# Reading side-chain swaps in a minibinder for a YpoC family protein

The target is a YpoC family protein from Bacillaceae.

Target sequence: MDRKGNVASAFYHPLFFSENSIVERSELKEVKQVIQSTIFAYDMGVQSEEPWKKQSDYMPTMFQVWREQKDFIADLYKKREATYALDPMRHAIANFISALFWTNGVNVPRLTHLEEDLNKLTYKPINVYERLAFVMKKPFLYHSFIQLGELYQELERLYAKMLIVQKKQPH

Starting binder: MTPEERIKKAAAEALREAAELDEDDEDYSEEASRLVELARFLIKSLLNGNIDEALKAVEKFES

Modelled complex:
Amino acid sequence: MDRKGNVASAFYHPLFFSENSIVERSELKEVKQVIQSTIFAYDMGVQSEEPWKKQSDYMPTMFQVWREQKDFIADLYKKREATYALDPMRHAIANFISALFWTNGVNVPRLTHLEEDLNKLTYKPINVYERLAFVMKKPFLYHSFIQLGELYQELERLYAKMLIVQKKQPH
Amino acid sequence: MTPEERIKKAAAEALREAAELDEDDEDYSEEASRLVELARFLIKSLLNGNIDEALKAVEKFES
Repeated sequence: MDRKGNVASAFYHPLFFSENSIVERSELKEVKQVIQSTIFAYDMGVQSEEPWKKQSDYMPTMFQVWREQKDFIADLYKKREATYALDPMRHAIANFISALFWTNGVNVPRLTHLEEDLNKLTYKPINVYERLAFVMKKPFLYHSFIQLGELYQELERLYAKMLIVQKKQPH
Repeated sequence: MTPEERIKKAAAEALREAAELDEDDEDYSEEASRLVELARFLIKSLLNGNIDEALKAVEKFES
């Protein structure tokens, strides 16, 4: 059963949500379907699960969805259809932000103070704020697509390192 | 400031400069490409440990 709901002002950002944005609750339960359909769904509480507490159930799917989006966007640039890249880039950028925070064991708290919140994270790409800020400001540039792909690759490597540390220090 | 910190700072500055470019300027595409590719090079150099080559690029960028 779906319900319409207003997005909290904490998630307002020109790329993602405005005060007029509505996010519908849905009966989607599979991780891939949720992250393909609704940005920040877990972080905003639209879905009740907490991926940042059960990372192994969610993170592999986040990276798989990125690989599929990467192939789709690359094909758009190859076909010189770059104007169609904005929507998948918007979605991929949102999913990257979620994946970054979840890797660190926390949800995305807000989008209004990203520099401050990113500075608190332990596992993050080099210069992640400056790189992400550029991508978010210029999401339709080819360079932004390349940069986002490098951010995802670096995050996946950091997540793999984190798993090794967790394996050596069981609960 | 260590060489690695200097390289990291230069990459961040190049990205900030690229983000501030005016899309209406005649040289926008060329300047955005130059700054973003510099930042990519510097970051990859940090990840790979190629500090000396990166410092040369930093010195050129700062001049």

All structures and binding effects here come from computer prediction, not laboratory measurement.

## Trial 1: V36F

If we introduce V36F, should we expect the binder to improve?

Prediction: No, expect no meaningful change.

On the binder's second helix, V36 rests against the target's F134 and H143. The larger phenylalanine keeps H143 and reaches I146 and Q147 but leaves F134, a trade that appears to even out. The starting design remains our template, the best design so far.

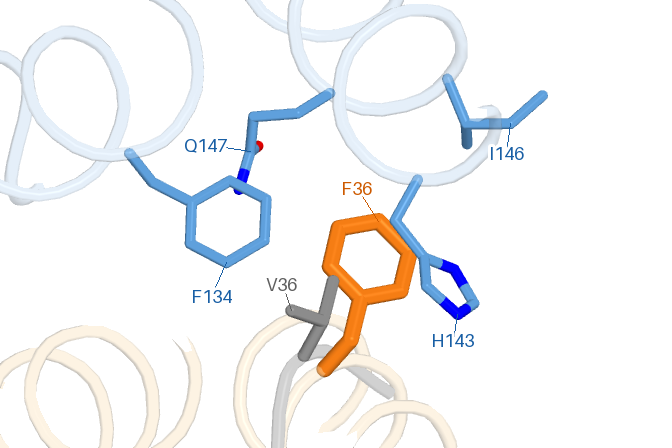
V36F beside target F134, H143, I146 and Q147, with the old side chain gray, the new one orange and target residues blue. Only one of the repeated predictions is pictured each time, with dashes for its possible hydrogen bonds; the discussion ignores those that don't recur across predictions.

## Trial 2: A39D

True or false: the A39D variant binds less tightly than the template.

Prediction: False; it binds more tightly.

A39, on the second helix, has no steady partner. Aspartate hydrogen-bonds to the target's Q147, whose amide suits a carboxylate. That bond plausibly drives the gain, although surrounding contacts also shift. A39D joins the template.

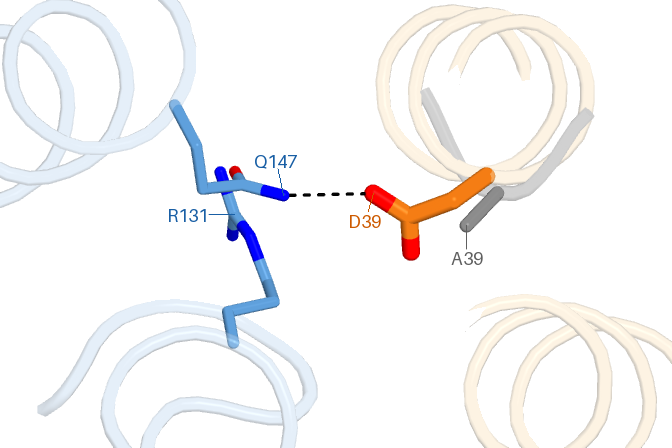
A39D with target R131 and Q147.

## Trial 3: A18Y

With A18Y, would you call the result a stronger or weaker binder?

Prediction: Weaker.

A18, on the first helix, only grazes the target's F134 and K138. Tyrosine settles against F134, but the binder's A19 loses that same ring and its S33 loses a hydrogen bond to target H143. The added bulk may displace more than it contributes here, so the template stays.

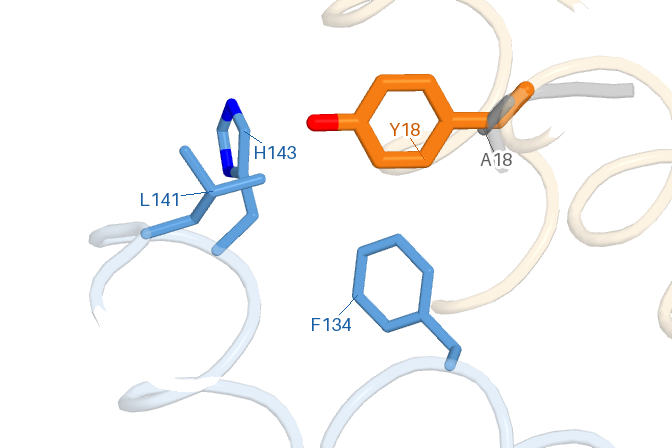
A18Y with target F134, L141 and H143.

## Trial 4: S45A and N50E

Can you tell whether S45A with N50E damages the interface?

Prediction: No, binding likely holds.

Neither position, one in the second helix and one in the following loop, touches the target consistently before or after. That probably explains the indifference. Neither swap is kept.

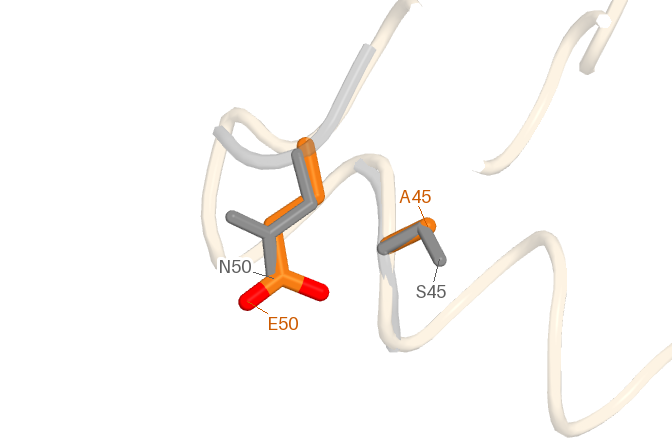
S45A and N50E, with no target residue close enough to draw.

## Trial 5: A11L and K44M

Does binding rise after A11L and K44M?

Prediction: No, it falls sharply.

Leucine at 11, on the first helix, merely brushes the target's I126 and N127. Methionine at 44 removes a positive charge near target E150, while binder A12 and V36 lose contacts. Crowding or the missing charge could be responsible, and both swaps are dropped.

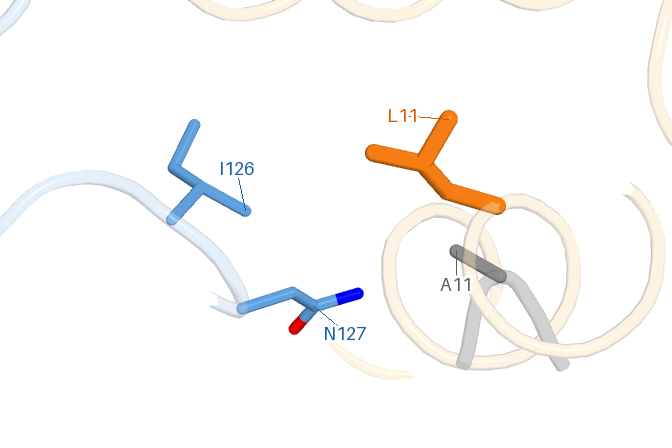
A11L with target I126 and N127.

## Trial 6: A18Q

Should we expect A18Q to improve the binder?

Prediction: No, expect a large decline.

Like tyrosine, glutamine reaches the target's F134 while binder A19 and S33 lose their links to F134 and H143. A polar amide may be a poor partner for that ring, though the contacts don't explain the steeper fall. The template keeps A18.

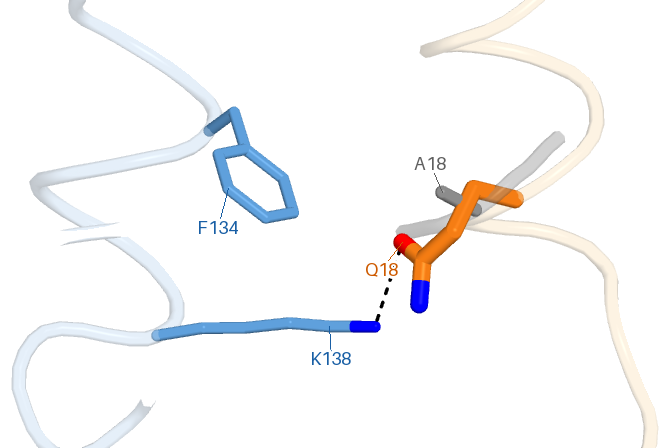
A18Q with target F134 and K138.

## Trial 7: A19M and V36F

True or false: the A19M, V36F variant binds less tightly than the template.

Prediction: False; binding is roughly equal.

Methionine, on the first helix, lies against the target's F134 and K137 but gives up alanine's backbone hydrogen bond to K137. F36 keeps valine's partners, while binder L15 slips off F134. The extra bulk seems only to redistribute contacts, and the template stands.

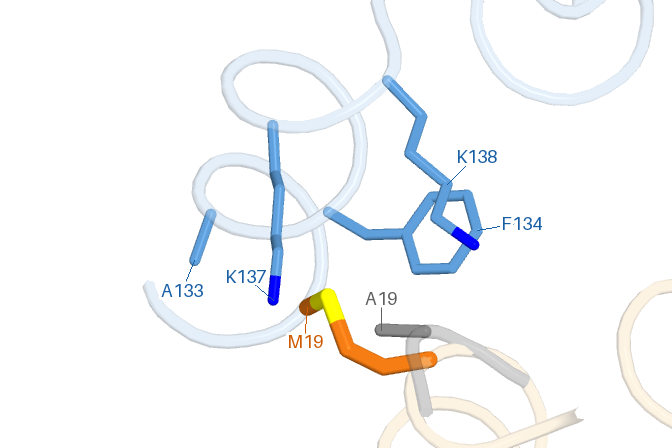
A19M with target A133, F134, K137 and K138.

## Trial 8: P3D and L47Q

Would P3D with L47Q make a stronger or weaker binder?

Prediction: Neither; comparable to before.

Position 3 has no lasting target contact either way. L47, late in the second helix, touches the target's I126 and E154. Glutamine loses I126 but hydrogen-bonds to E154, apparently a fair exchange. Neither swap carries forward.

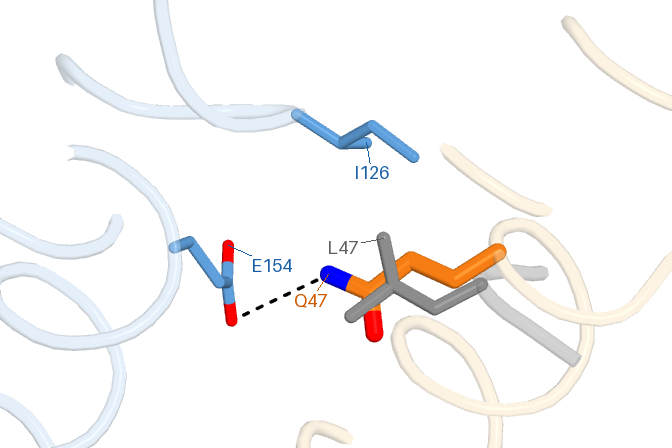
L47Q with target I126 and E154.

## Trial 9: A11G

Does A11G damage the interface?

Prediction: Yes, binding likely suffers.

Both alanine and glycine only skim the target's N127, but binder I43 now loses N127 and A19 loses F134. Glycine tends to destabilize helices, so a looser first helix is a plausible cause. Alanine stays.

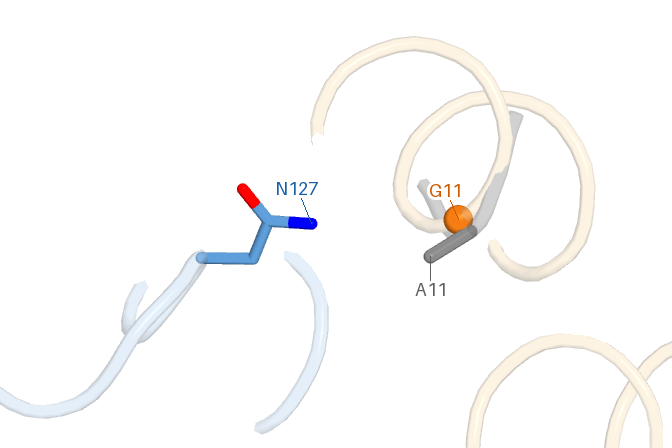
A11G with target N127.

## Trial 10: L15Y and V36N

Does binding rise after L15Y and V36N?

Prediction: No, it falls steeply.

In the template, L15 on the first helix leans on the target's R131 and F134, while V36 meets F134 and H143. The variant cannot be placed reliably, so its contacts are unknown. Enlarging one hydrophobic residue and making the other polar may spoil the fit around F134. Both swaps are discarded.

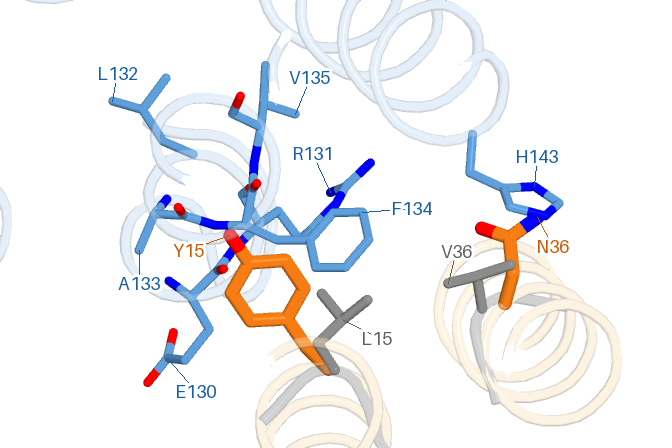
L15Y and V36N laid onto the earlier design's pose, with target residues including R131, F134 and H143.

## Trial 11: K8Y and L21N

If we introduce K8Y and L21N, should the binder improve?

Prediction: No, expect a large decline.

Tyrosine at 8, on the first helix, preserves lysine's contact with target I126 and its backbone hydrogen bond to N127. Asparagine at loop position 21 loses a faint touch on target K138. Binder I43 and L47 also shed contacts, but nothing clearly explains so large a drop. The template is unchanged.

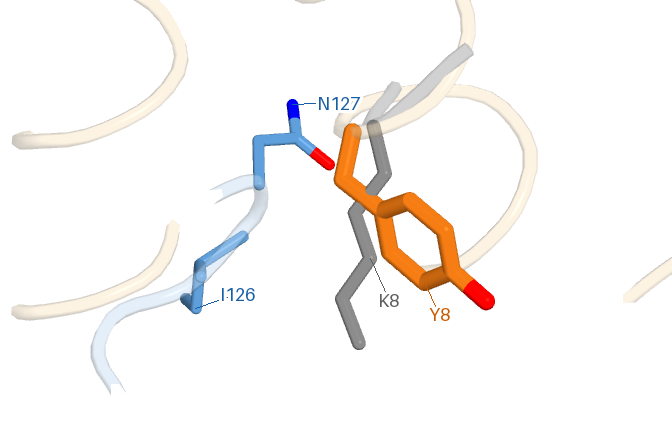
K8Y with target I126 and N127.

## Trial 12: L47Q

True or false: L47Q alone makes the template bind less tightly.

Prediction: False; binding is about equal.

Glutamine again exchanges leucine's nonpolar contacts for a hydrogen bond to the target's E154. This position seems to accept either chemistry, and the template retains leucine.

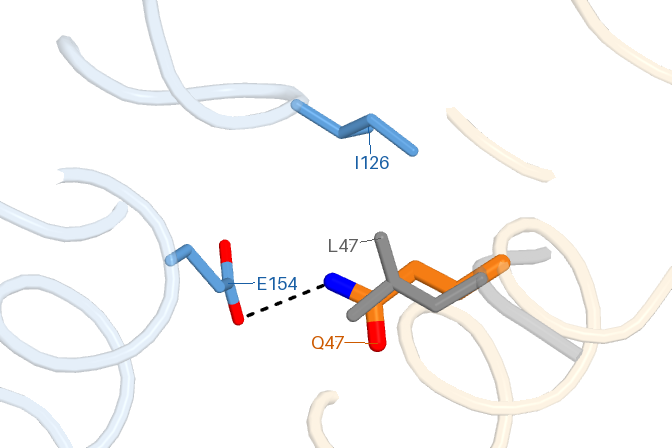
L47Q with target I126 and E154.

## Trial 13: V36I

Would you call the V36I variant stronger or weaker?

Prediction: Neither; comparable to before.

Isoleucine is branched and hydrophobic like valine, and it meets the same target residues, F134 and H143. Its extra carbon finds no new partner, and the swap is not kept.

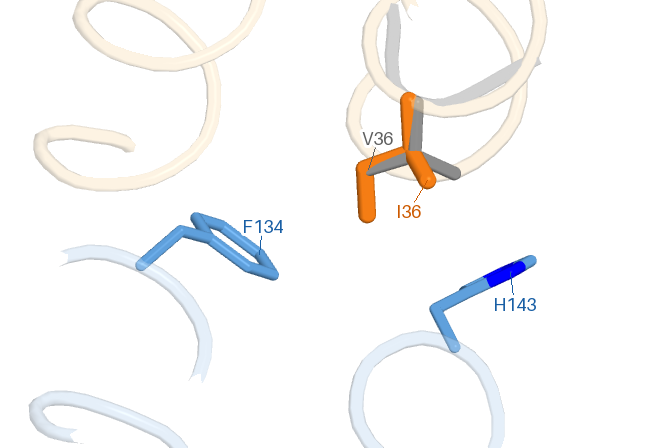
V36I with target F134 and H143.

## Trial 14: A19H and L46E

Can you tell whether A19H with L46E harms the interface?

Prediction: Yes, binding likely suffers badly.

Histidine touches the target's K137 but loses alanine's backbone hydrogen bond and its contact with F134. On the second helix, glutamate replaces leucine against target I126, putting a charge beside a greasy side chain. Either could be costly, and both are dropped.

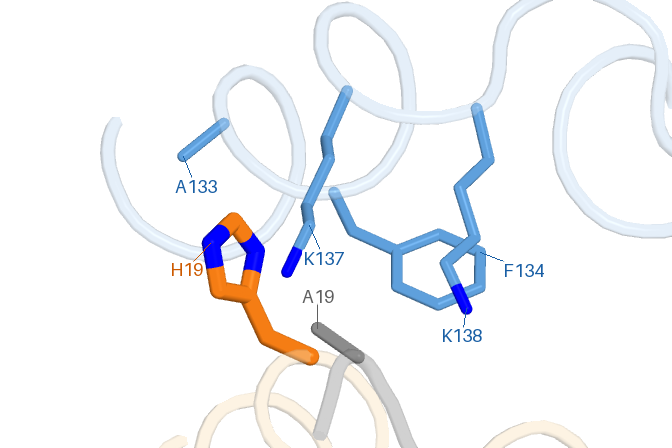
A19H with target A133, F134, K137 and K138.

## Trial 15: Y28W and I43Y

Does binding rise after Y28W and I43Y?

Prediction: No, it falls a long way.

Both sit on the second helix. Tryptophan firms up a faint contact with the target's L141. I43 nestles against target I126, N127 and R131, whereas tyrosine leaves the first two for Q147 and E150, hydrogen-bonding to Q147. New contacts may not replace isoleucine's fit, though the swaps aren't tested separately. The template stays.

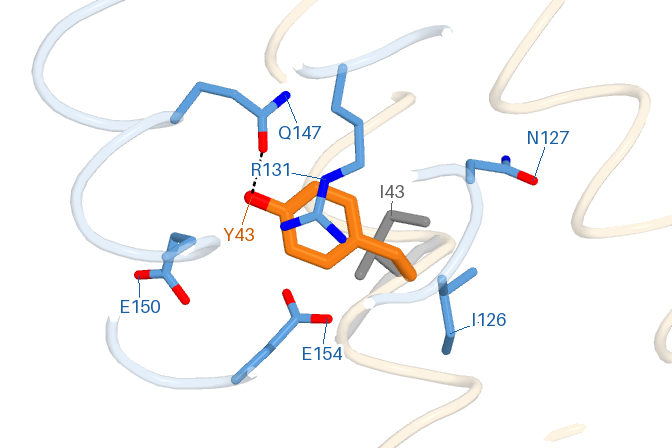
I43Y with target residues including I126, N127, R131, Q147 and E150.

## Trial 16: A12L and R16I

Should we expect A12L with R16I to improve the binder?

Prediction: No, expect a major decline.

These first-helix positions face the target's E130. Leucine keeps alanine's contact, while isoleucine loses arginine's slight one. Putting greasy bulk beside a carboxylate and removing a nearby positive charge is probably a poor match. Neither swap is kept.

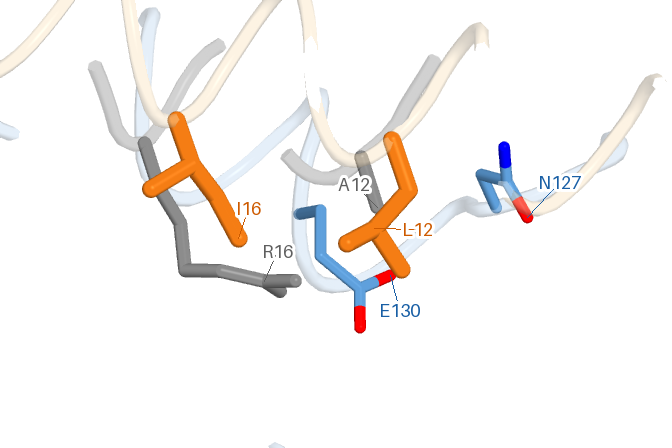
A12L and R16I with target N127 and E130.

## Trial 17: L15N and I43Q

True or false: the L15N, I43Q variant binds less tightly than the template.

Prediction: True, much less tightly.

L15 and I43 together cover the target's I126, N127, R131 and F134. With polar amides in both places, no trustworthy bound arrangement emerges. This suggests that the hydrophobic contact matters, without showing which residue matters more. The template keeps both originals.

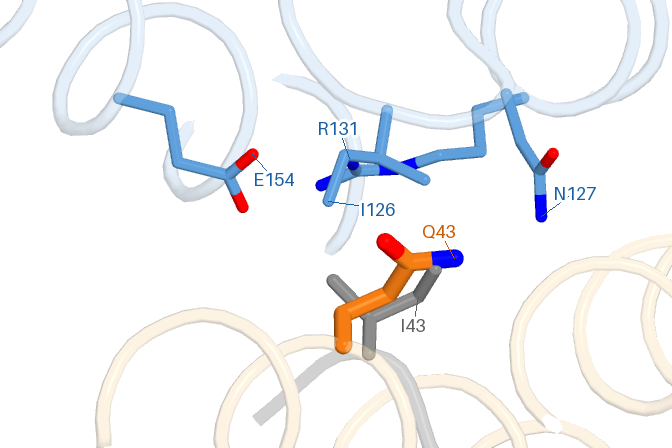
I43Q with target I126, N127, R131 and E154.

## Trial 18: A18Y and V36F

With A18Y and V36F together, is the binder stronger or weaker?

Prediction: Stronger.

Where alanine made only glancing contact, Y18 now lies against the target's F134, L141 and H143 and hydrogen-bonds to H143. F36 moves off F134 to touch H143 and I146. Binder S33 again loses its hydrogen bond, but A19 keeps F134.

Alone, A18Y was predicted to hurt, and V36F was neutral in the starting design. The rings appear to cooperate, perhaps because F36 lets the tyrosine settle differently. Both join the template.

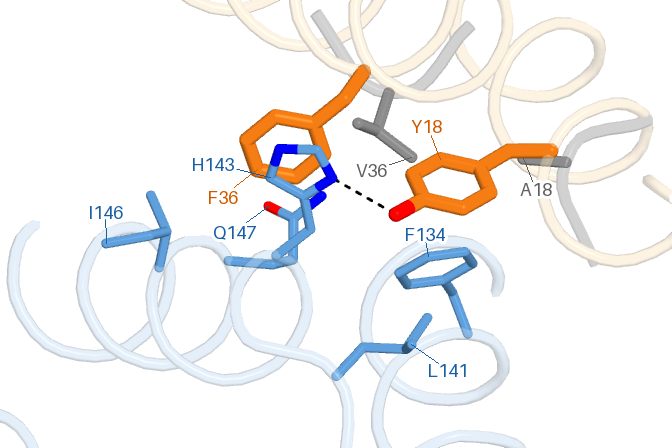
V36F and A18Y with target F134, L141, H143, I146 and Q147.

## What this target wants

The best design carries A18Y, V36F and A39D, and is predicted to bind far better than the start.

Final binder: MTPEERIKKAAAEALREYAELDEDDEDYSEEASRLFELDRFLIKSLLNGNIDEALKAVEKFES

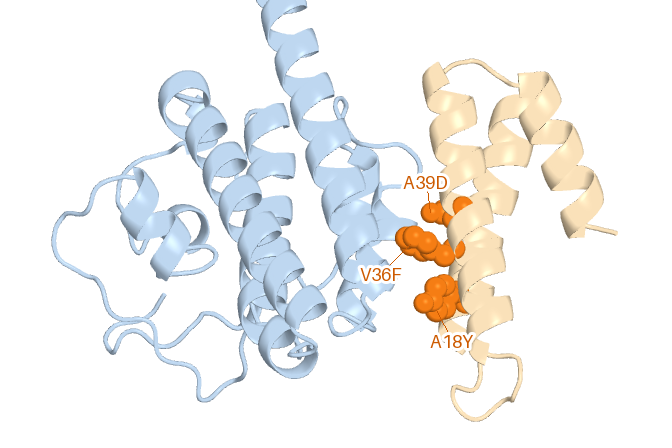
The final complex, with the target pale blue, the binder pale orange and changed side chains as orange spheres.

The predictions favor hydrophobic cover for two target patches. Binder L15, Y18, A19 and F36 spread over F134, L141, H143 and I146, with the two aromatic swaps best made together. Binder I43, L46 and L47 gather around I126, although 47 also accepts glutamine.

Polar contacts complete the modelled interface. Binder D39 hydrogen-bonds to target Q147, R40 forms a salt bridge with E150, and K8 makes a backbone hydrogen bond to N127.

The predictions argue against glycine at binder position 11, and against glutamine or an unaccompanied tyrosine at 18. Less certainly, because these swaps came in pairs, they discourage polar residues at 15, 36, 43 and 46, tyrosine at 8, histidine at 19, and greasy bulk facing the target's E130.